A nanobody against a peptidase M15C domain protein

The surface covered by the binder combines charged helices, neighbouring strands and loops bearing hydrophobic side chains. It belongs to a Peptidase M15C domain-containing protein from Flavobacteriales, and the sequence used may be just one domain of it. Nothing here has been tested at the bench, so all structures and effects on binding are model predictions.

Target: MTTLSSEGYTANKSWQAYEDISTGSESTDKKIATLHPSIQNQMKSFILKAKYRYGIDLRVTDGFRSVEEQDKLYAKGRTAPGNIVTKARGGYSNHNFGLAVDVVPFENGKLNWETKKWDIIGRIGESRGLEWGGRWKFLDRPHFQNLFGKTLKELRALPKDANGLPIIK

Starting nanobody: QVQLQESGGGLVQAGGSLRLSCKASGISFSLYLTTWYRQAPGKERELVALIARGGATETVDSVKGRFTISRDNVQNTVYLEMNNLKPEDTAVYYCNAVLVPTYDNYWGQGTQVTVSS

Structure prediction before any mutation:
Amino acid sequence: MTTLSSEGYTANKSWQAYEDISTGSESTDKKIATLHPSIQNQMKSFILKAKYRYGIDLRVTDGFRSVEEQDKLYAKGRTAPGNIVTKARGGYSNHNFGLAVDVVPFENGKLNWETKKWDIIGRIGESRGLEWGGRWKFLDRPHFQNLFGKTLKELRALPKDANGLPIIK
Amino acid sequence: QVQLQESGGGLVQAGGSLRLSCKASGISFSLYLTTWYRQAPGKERELVALIARGGATETVDSVKGRFTISRDNVQNTVYLEMNNLKPEDTAVYYCNAVLVPTYDNYWGQGTQVTVSS
Repeated sequence: MTTLSSEGYTANKSWQAYEDISTGSESTDKKIATLHPSIQNQMKSFILKAKYRYGIDLRVTDGFRSVEEQDKLYAKGRTAPGNIVTKARGGYSNHNFGLAVDVVPFENGKLNWETKKWDIIGRIGESRGLEWGGRWKFLDRPHFQNLFGKTLKELRALPKDANGLPIIK
Repeated sequence: QVQLQESGGGLVQAGGSLRLSCKASGISFSLYLTTWYRQAPGKERELVALIARGGATETVDSVKGRFTISRDNVQNTVYLEMNNLKPEDTAVYYCNAVLVPTYDNYWGQGTQVTVSS
């Protein structure tokens, strides 16, 4: 069944048709496989809609980010050299729950971080039920997420599975 | 100050092998999306291979099975192992690193690979 819904994760079984479908990029497929199981197929639906309906070949450049990795990013410009790059300590980024991705279009043989297509990419993601960071006051155009209506505090309080991901029911 | 330094290029006969290295200072590759690009004379720069922050790799179809990207986080170095080289692989090879989540973007100066027939 390939019926798709824009209502997001509450129609998670409607995304099931994507379970064994490749995005066409091995790296993107591997990054999606690191995500919380509840959004993996939703993210595939976003990537595939962009590719086949709009001709935009999106690559996932970041998915799950461990608490340790997040703390290393947090240390930049504080206890480690460089500029400050995040306000979130480990456990305080939605990537730490496997509920967020960063994407970039692959255009003309290149990853195009300066694409002019961010607005259409954002709308495509929203049509698949994702929240887009390009609407935020602190702009994050590559960022897409689904928190299942939960706050960061709520996600942090949930029990974790064997992979350290929150158990969402 | 961020610097990426490529090395390992040179002249090699068709069918031969080279290993390119990209050593970083001022950043830790473990936090970066790292990509090898190449540019042949008169052509646009093109992606050859990438390694994501978490270790997932991809190579373009024209080099799949012949080129392998890898990363050594202790040495802070990214490699491109190039086997069964062809004259079509002749290009300047560039290392690129992008910090996710800020998308700060850094390039090396390139290393020449020349494959003679």

Numbering runs sequentially along each chain and follows no antibody scheme. At the start, the binder's CDR1 loop lies against the target's Lys72, Leu73, Thr61 and Trp113. CDR2 forms salt bridges with the target's Arg59, Asp62 and Glu69, while CDR3 stretches from Lys76 and Val85 to Trp113 and Pro142. The framework meets the target between Phe106 and Leu111. Each step mutates the best design so far and is compared with it.

What does Val98Leu do in CDR3? Result: it is predicted to destabilize the complex severely. Valine rests against the target's Trp113, whereas the leucine variant cannot be placed on the target with confidence. There may be no room for an extra carbon, though that is only an inference.

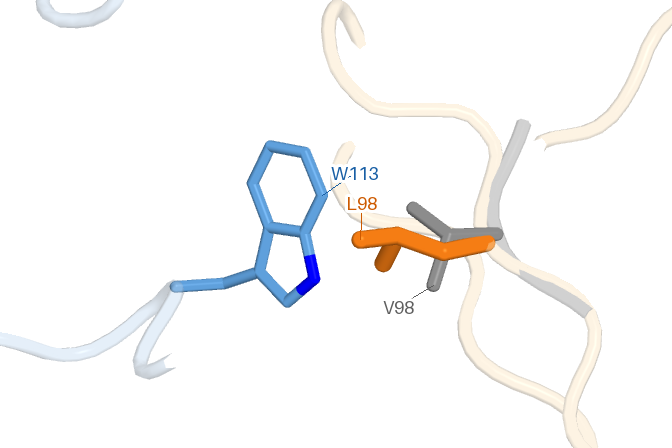
Val98Leu near the target's Trp113, with the variant laid onto the earlier pose, the old side chain gray, the new one orange and target residues blue. Only one of the repeated predictions is pictured each time, with dashes for its possible hydrogen bonds; the description keeps to bonds found in a majority of the models.

How does its neighbour respond to Leu99Met? Result: this mutation is expected to hurt badly. Leucine packs against the target's Lys76 and Val85, and with methionine no reliable pose emerges. Both are hydrophobic, so leucine's branched shape may be what counts.

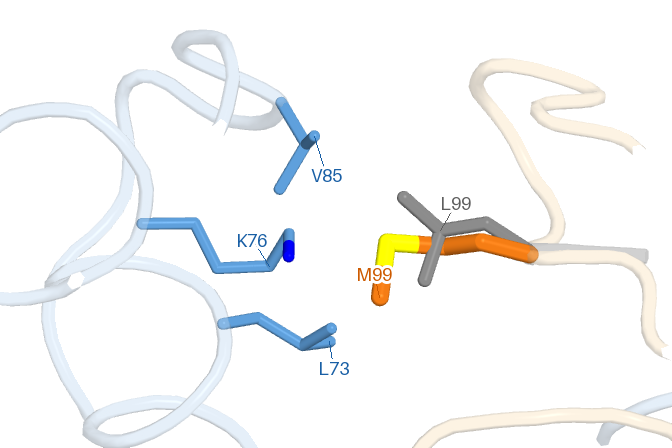
Leu99Met with the target's Leu73, Lys76 and Val85.

What happens in CDR1 with Tyr32Trp? Result: a large destabilization is predicted. Tyrosine only grazes the target's Lys76, yet tryptophan leaves the binding pose uncertain. So light a contact does not explain the loss.

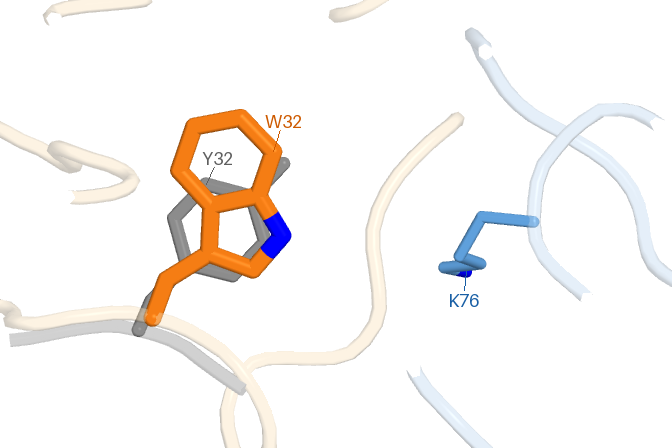
Tyr32Trp with the target's Lys76.

What about Tyr103Arg in CDR3? Result: it is expected to help greatly, and is carried forward. Tyrosine hydrogen-bonds to the target's Asp102 and lies against Trp113 and Pro142. Arginine keeps that packing and trades the hydrogen bond for a salt bridge to Asp140. Its long stem and flat, charged tip plausibly suit a site with rings beside an acid. Elsewhere, the binder's Leu31 now touches Lys76 and its Val100 reaches Trp113, while its Pro101 leaves Leu73.

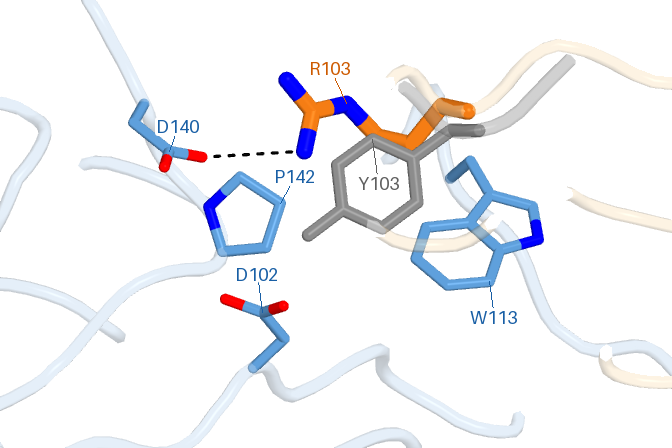
Tyr103Arg with the target's Asp102, Trp113, Asp140 and Pro142.

Where does Arg53Lys in CDR2 lead? Result: it is predicted to destabilize the complex. Both residues form salt bridges with the target's Asp62 and Glu69, and both sit near the like charges of Lys31 and Arg65. Lysine packs against Glu69, but lacks arginine's hydrogen bond to the Phe64 backbone and its packing against Arg65. The binder's Leu31 also loses Lys76. Arginine's broad guanidinium group seems to supply more than charge.

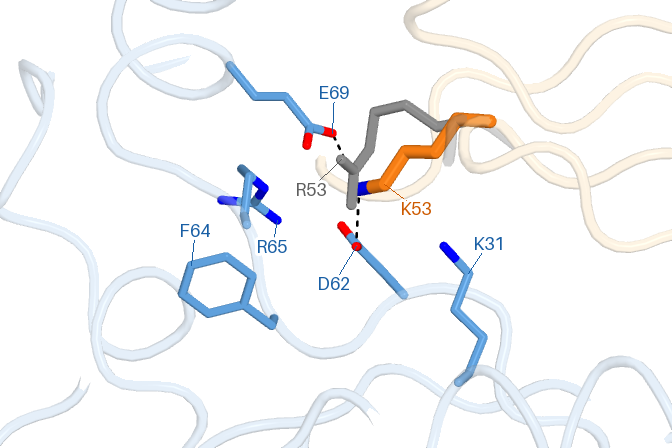
Arg53Lys with the target's Lys31, Asp62, Phe64, Arg65 and Glu69.

What is the effect of Leu31Glu in CDR1? Result: the mutation is expected to hurt. Leucine lies against the target's Leu73 and Lys76, and glutamate replaces this packing with a salt bridge to Lys76. Charge pairs must compete with water, and this one apparently does not repay the lost hydrophobic fit.

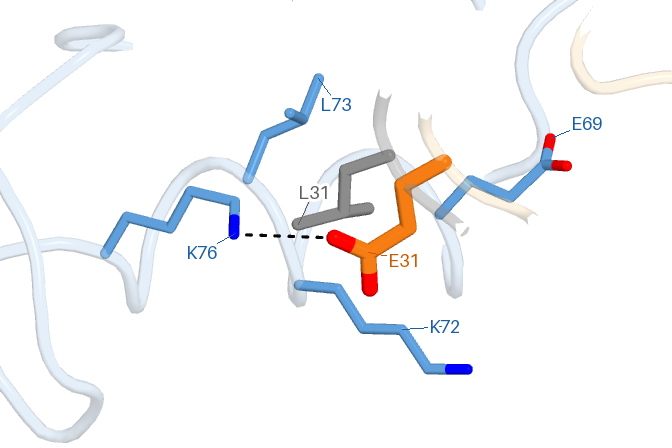
Leu31Glu with the target's Glu69, Lys72, Leu73 and Lys76.

How does Leu99Gln fare in CDR3? Result: the predicted complex is less stable. Glutamine gives up leucine's contacts with the target's Lys76 and Val85 and settles against Leu73. The binder's Tyr32 gains a hydrogen bond to Lys76, its Val100 moves from Thr61 to Val85, and its Pro101 reaches Trp113. Meanwhile its Leu31 loses Lys76 and its Arg53 stops packing against Arg65. As with methionine, an unbranched stem may fit this spot less well than leucine.

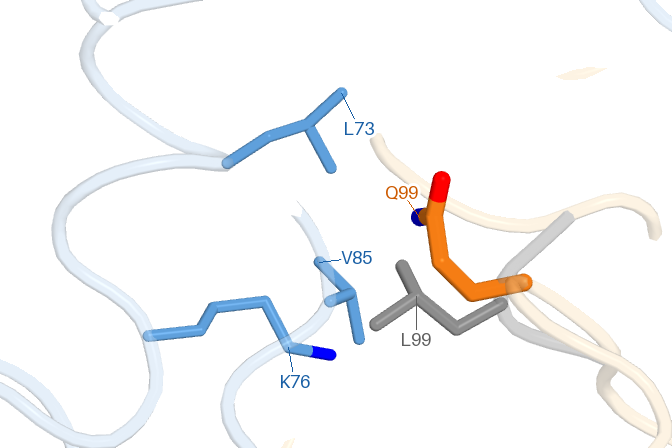
Leu99Gln with the target's Leu73, Lys76 and Val85.

What follows from Asp104Glu, also in CDR3? Result: it is expected to make little difference, and is not kept. Either acid merely brushes the target's Val85, so the longer side chain probably has little to gain or disturb.

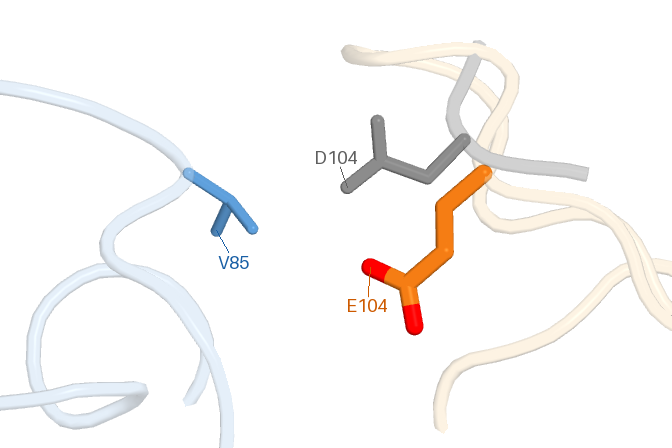
Asp104Glu with the target's Val85.

And Arg103Asn, one position earlier? Result: it is predicted to destabilize the complex sharply. Arginine packs against the target's Trp113 and Pro142 and pairs with Asp140, while the asparagine variant has no dependable pose. Short and neutral, asparagine presumably offers neither the packing surface of tyrosine and arginine nor the latter's charge.

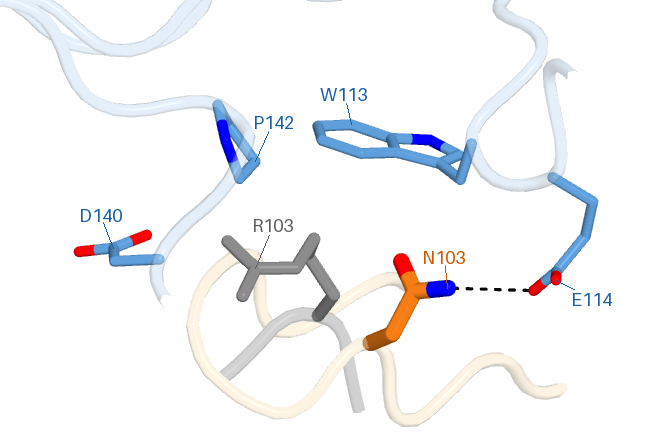
Arg103Asn with the target's Trp113, Glu114, Asp140 and Pro142.

What does Thr102His bring to CDR3? Result: predicted stability is about the same, and threonine stays. Threonine touches the target's Val85, whereas histidine finds no consistent partner. The binder's Val100 shifts onto Val85 and away from Thr61, Asp102 and Trp113, its Leu99 gains Leu73, and its Tyr32 hydrogen-bonds to Lys76. These gains and losses may roughly cancel.

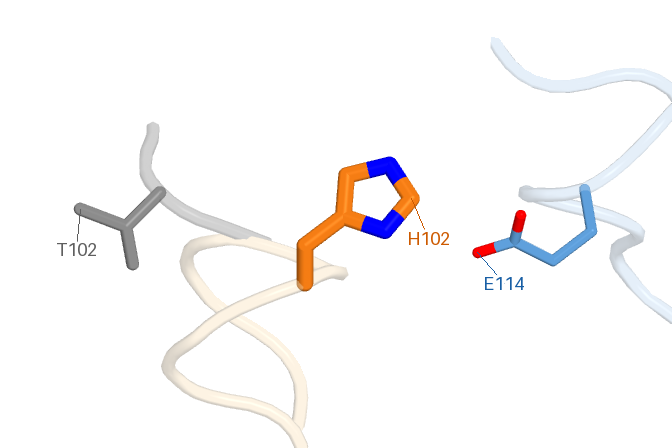
Thr102His near the target's Glu114, with the old binder laid onto the new pose.

What comes of Leu33Trp in CDR1? Result: it is expected to hurt a great deal. Leucine sits against the target's Thr61, on a strand, and with tryptophan the binder's placement becomes doubtful. The bulky double ring probably crowds that space.

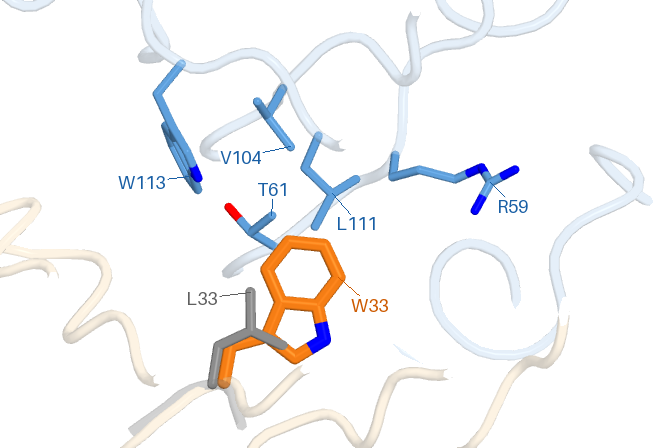
Leu33Trp with the target's Arg59, Thr61, Val104, Leu111 and Trp113.

How does Leu31Ile compare in the same loop? Result: the complex is predicted to be far less stable. Isoleucine keeps leucine's contact with the target's Leu73 but touches Lys72 in place of Lys76. Farther away, the binder's Glu58 loses a hydrogen bond to Ser27 and its Arg103 loses the bridge to Asp140. Branching closer to the backbone may nudge the whole binder, although these contacts hardly explain the size of the loss.

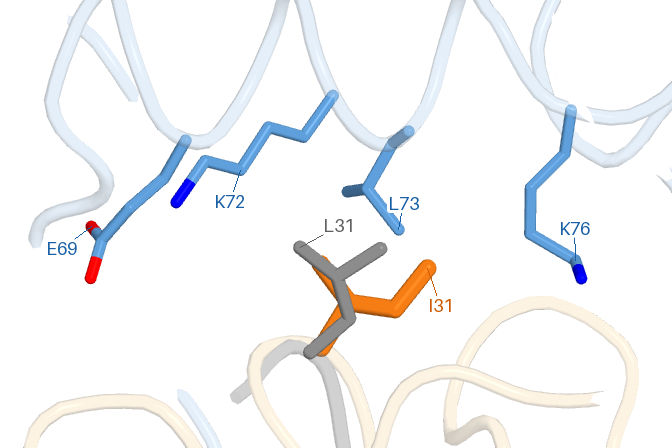
Leu31Ile with the target's Glu69, Lys72, Leu73 and Lys76.

What about Tyr32His next door? Result: it is expected to hurt. Tyrosine's faint touch on the target's Lys76 gives way to no lasting contact, and the binder's Leu31 loses Lys76 too. Since both larger and smaller rings do worse, tyrosine may be helping to shape the loop.

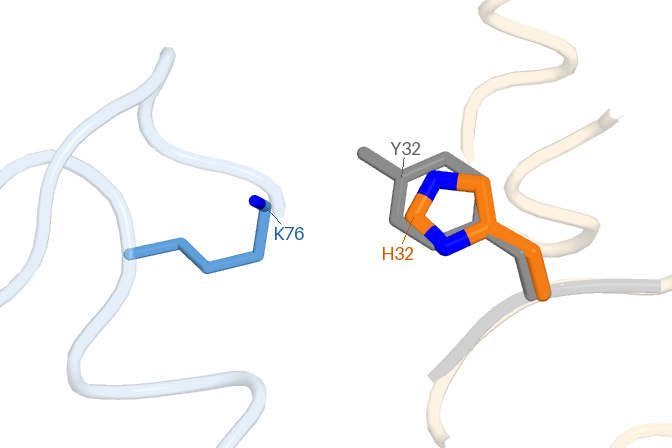
Tyr32His with the target's Lys76.

And Tyr32Glu at that position? Result: it is predicted to destabilize the complex heavily. Glutamate turns the glancing contact with the target's Lys76 into a salt bridge, while the binder's Pro101 gains Val85 and its Arg103 pairs with Asp102. However, the binder's Leu31 leaves Leu73, its Leu99 leaves Val85, and its Arg53 loses the bond to the Phe64 backbone. This again suggests that tyrosine holds its neighbours in place.

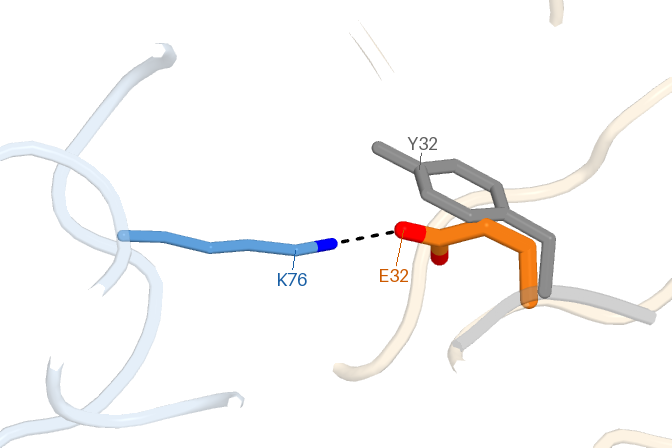
Tyr32Glu with the target's Lys76.

What happens in CDR3 with Leu99Arg? Result: the expected harm is large. Leucine's packing against the target's Lys76 and Val85 gives way to a pose too uncertain to interpret. Repulsion from Lys76 could contribute, but the losses with neutral methionine and glutamine point to shape as well.

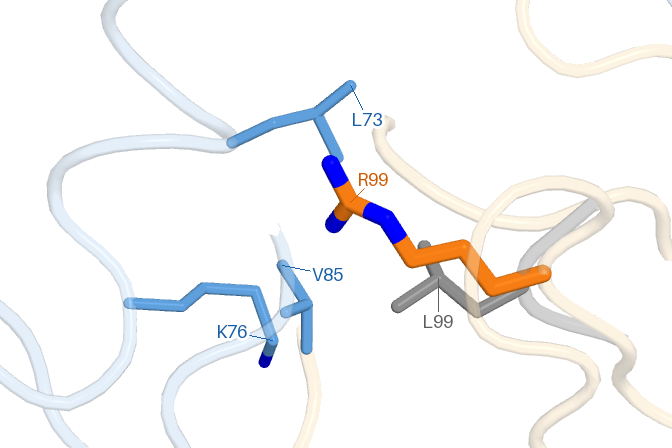
Leu99Arg near the target's Leu73, Lys76 and Val85, with the variant laid onto the earlier pose.

What does Ala52Thr do in CDR2? Result: it is predicted to stabilize the complex, and is carried forward. Alanine scarcely reaches the target's Lys31, whereas threonine both packs against it and hydrogen-bonds to it. A small side chain carrying a methyl and a hydroxyl seems well matched to lysine's hydrocarbon stem and polar tip.

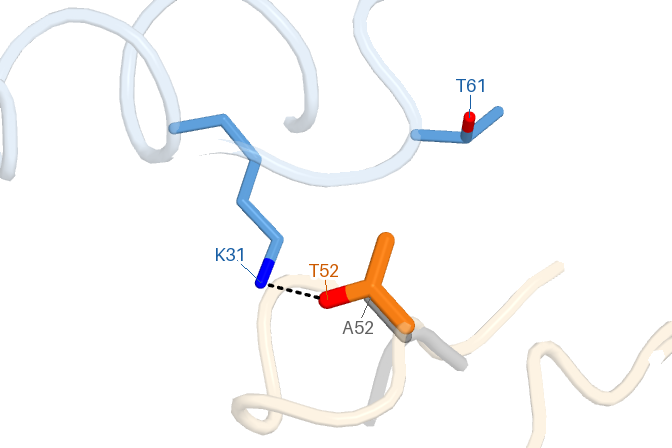
Ala52Thr with the target's Lys31 and Thr61.

The best design overall carries Tyr103Arg and Ala52Thr. Its complex is predicted to be far more stable than the starting one, and its interface is modelled with confidence.

Final nanobody: QVQLQESGGGLVQAGGSLRLSCKASGISFSLYLTTWYRQAPGKERELVALITRGGATETVDSVKGRFTISRDNVQNTVYLEMNNLKPEDTAVYYCNAVLVPTRDNYWGQGTQVTVSS

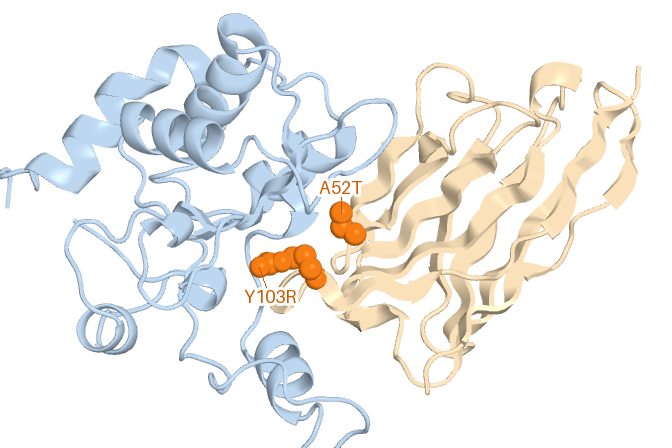
The final complex, with the target pale blue, the binder pale orange and the side chains that differ from the start as orange spheres.

What does this target want from a binder? The predictions favor arginine at binder position 103, lying against the target's Trp113 and Pro142. Its bridge to Asp140 is absent from the final model, so that pairing is less certain than the packing. They also favor threonine at 52 beside the target's Lys31, and arginine at 53 engaging Asp62, Glu69 and the Phe64 backbone.

For hydrophobic packing, they favor leucine at binder positions 31, 33 and 99, facing the target's Leu73, Thr61 and Val85 respectively, and valine at 98 against Trp113. Tyrosine is preferred at 32 despite its slight contact, while 102 and 104 each tolerate the one replacement tried. The binder's Tyr37, Glu44, Leu47, Ala56, Glu58 and Val100 also carry the interface, but are never mutated, so their preferences are unknown.

The predictions argue against extra bulk at binder positions 33 and 98, a short neutral side chain at 103, and trading the residues at 31 or 32 for a salt bridge to the target's Lys76. Even swaps between similar side chains, at 31, 53, 98 and 99, are expected to hurt, which suggests that shape matters here as much as chemical class.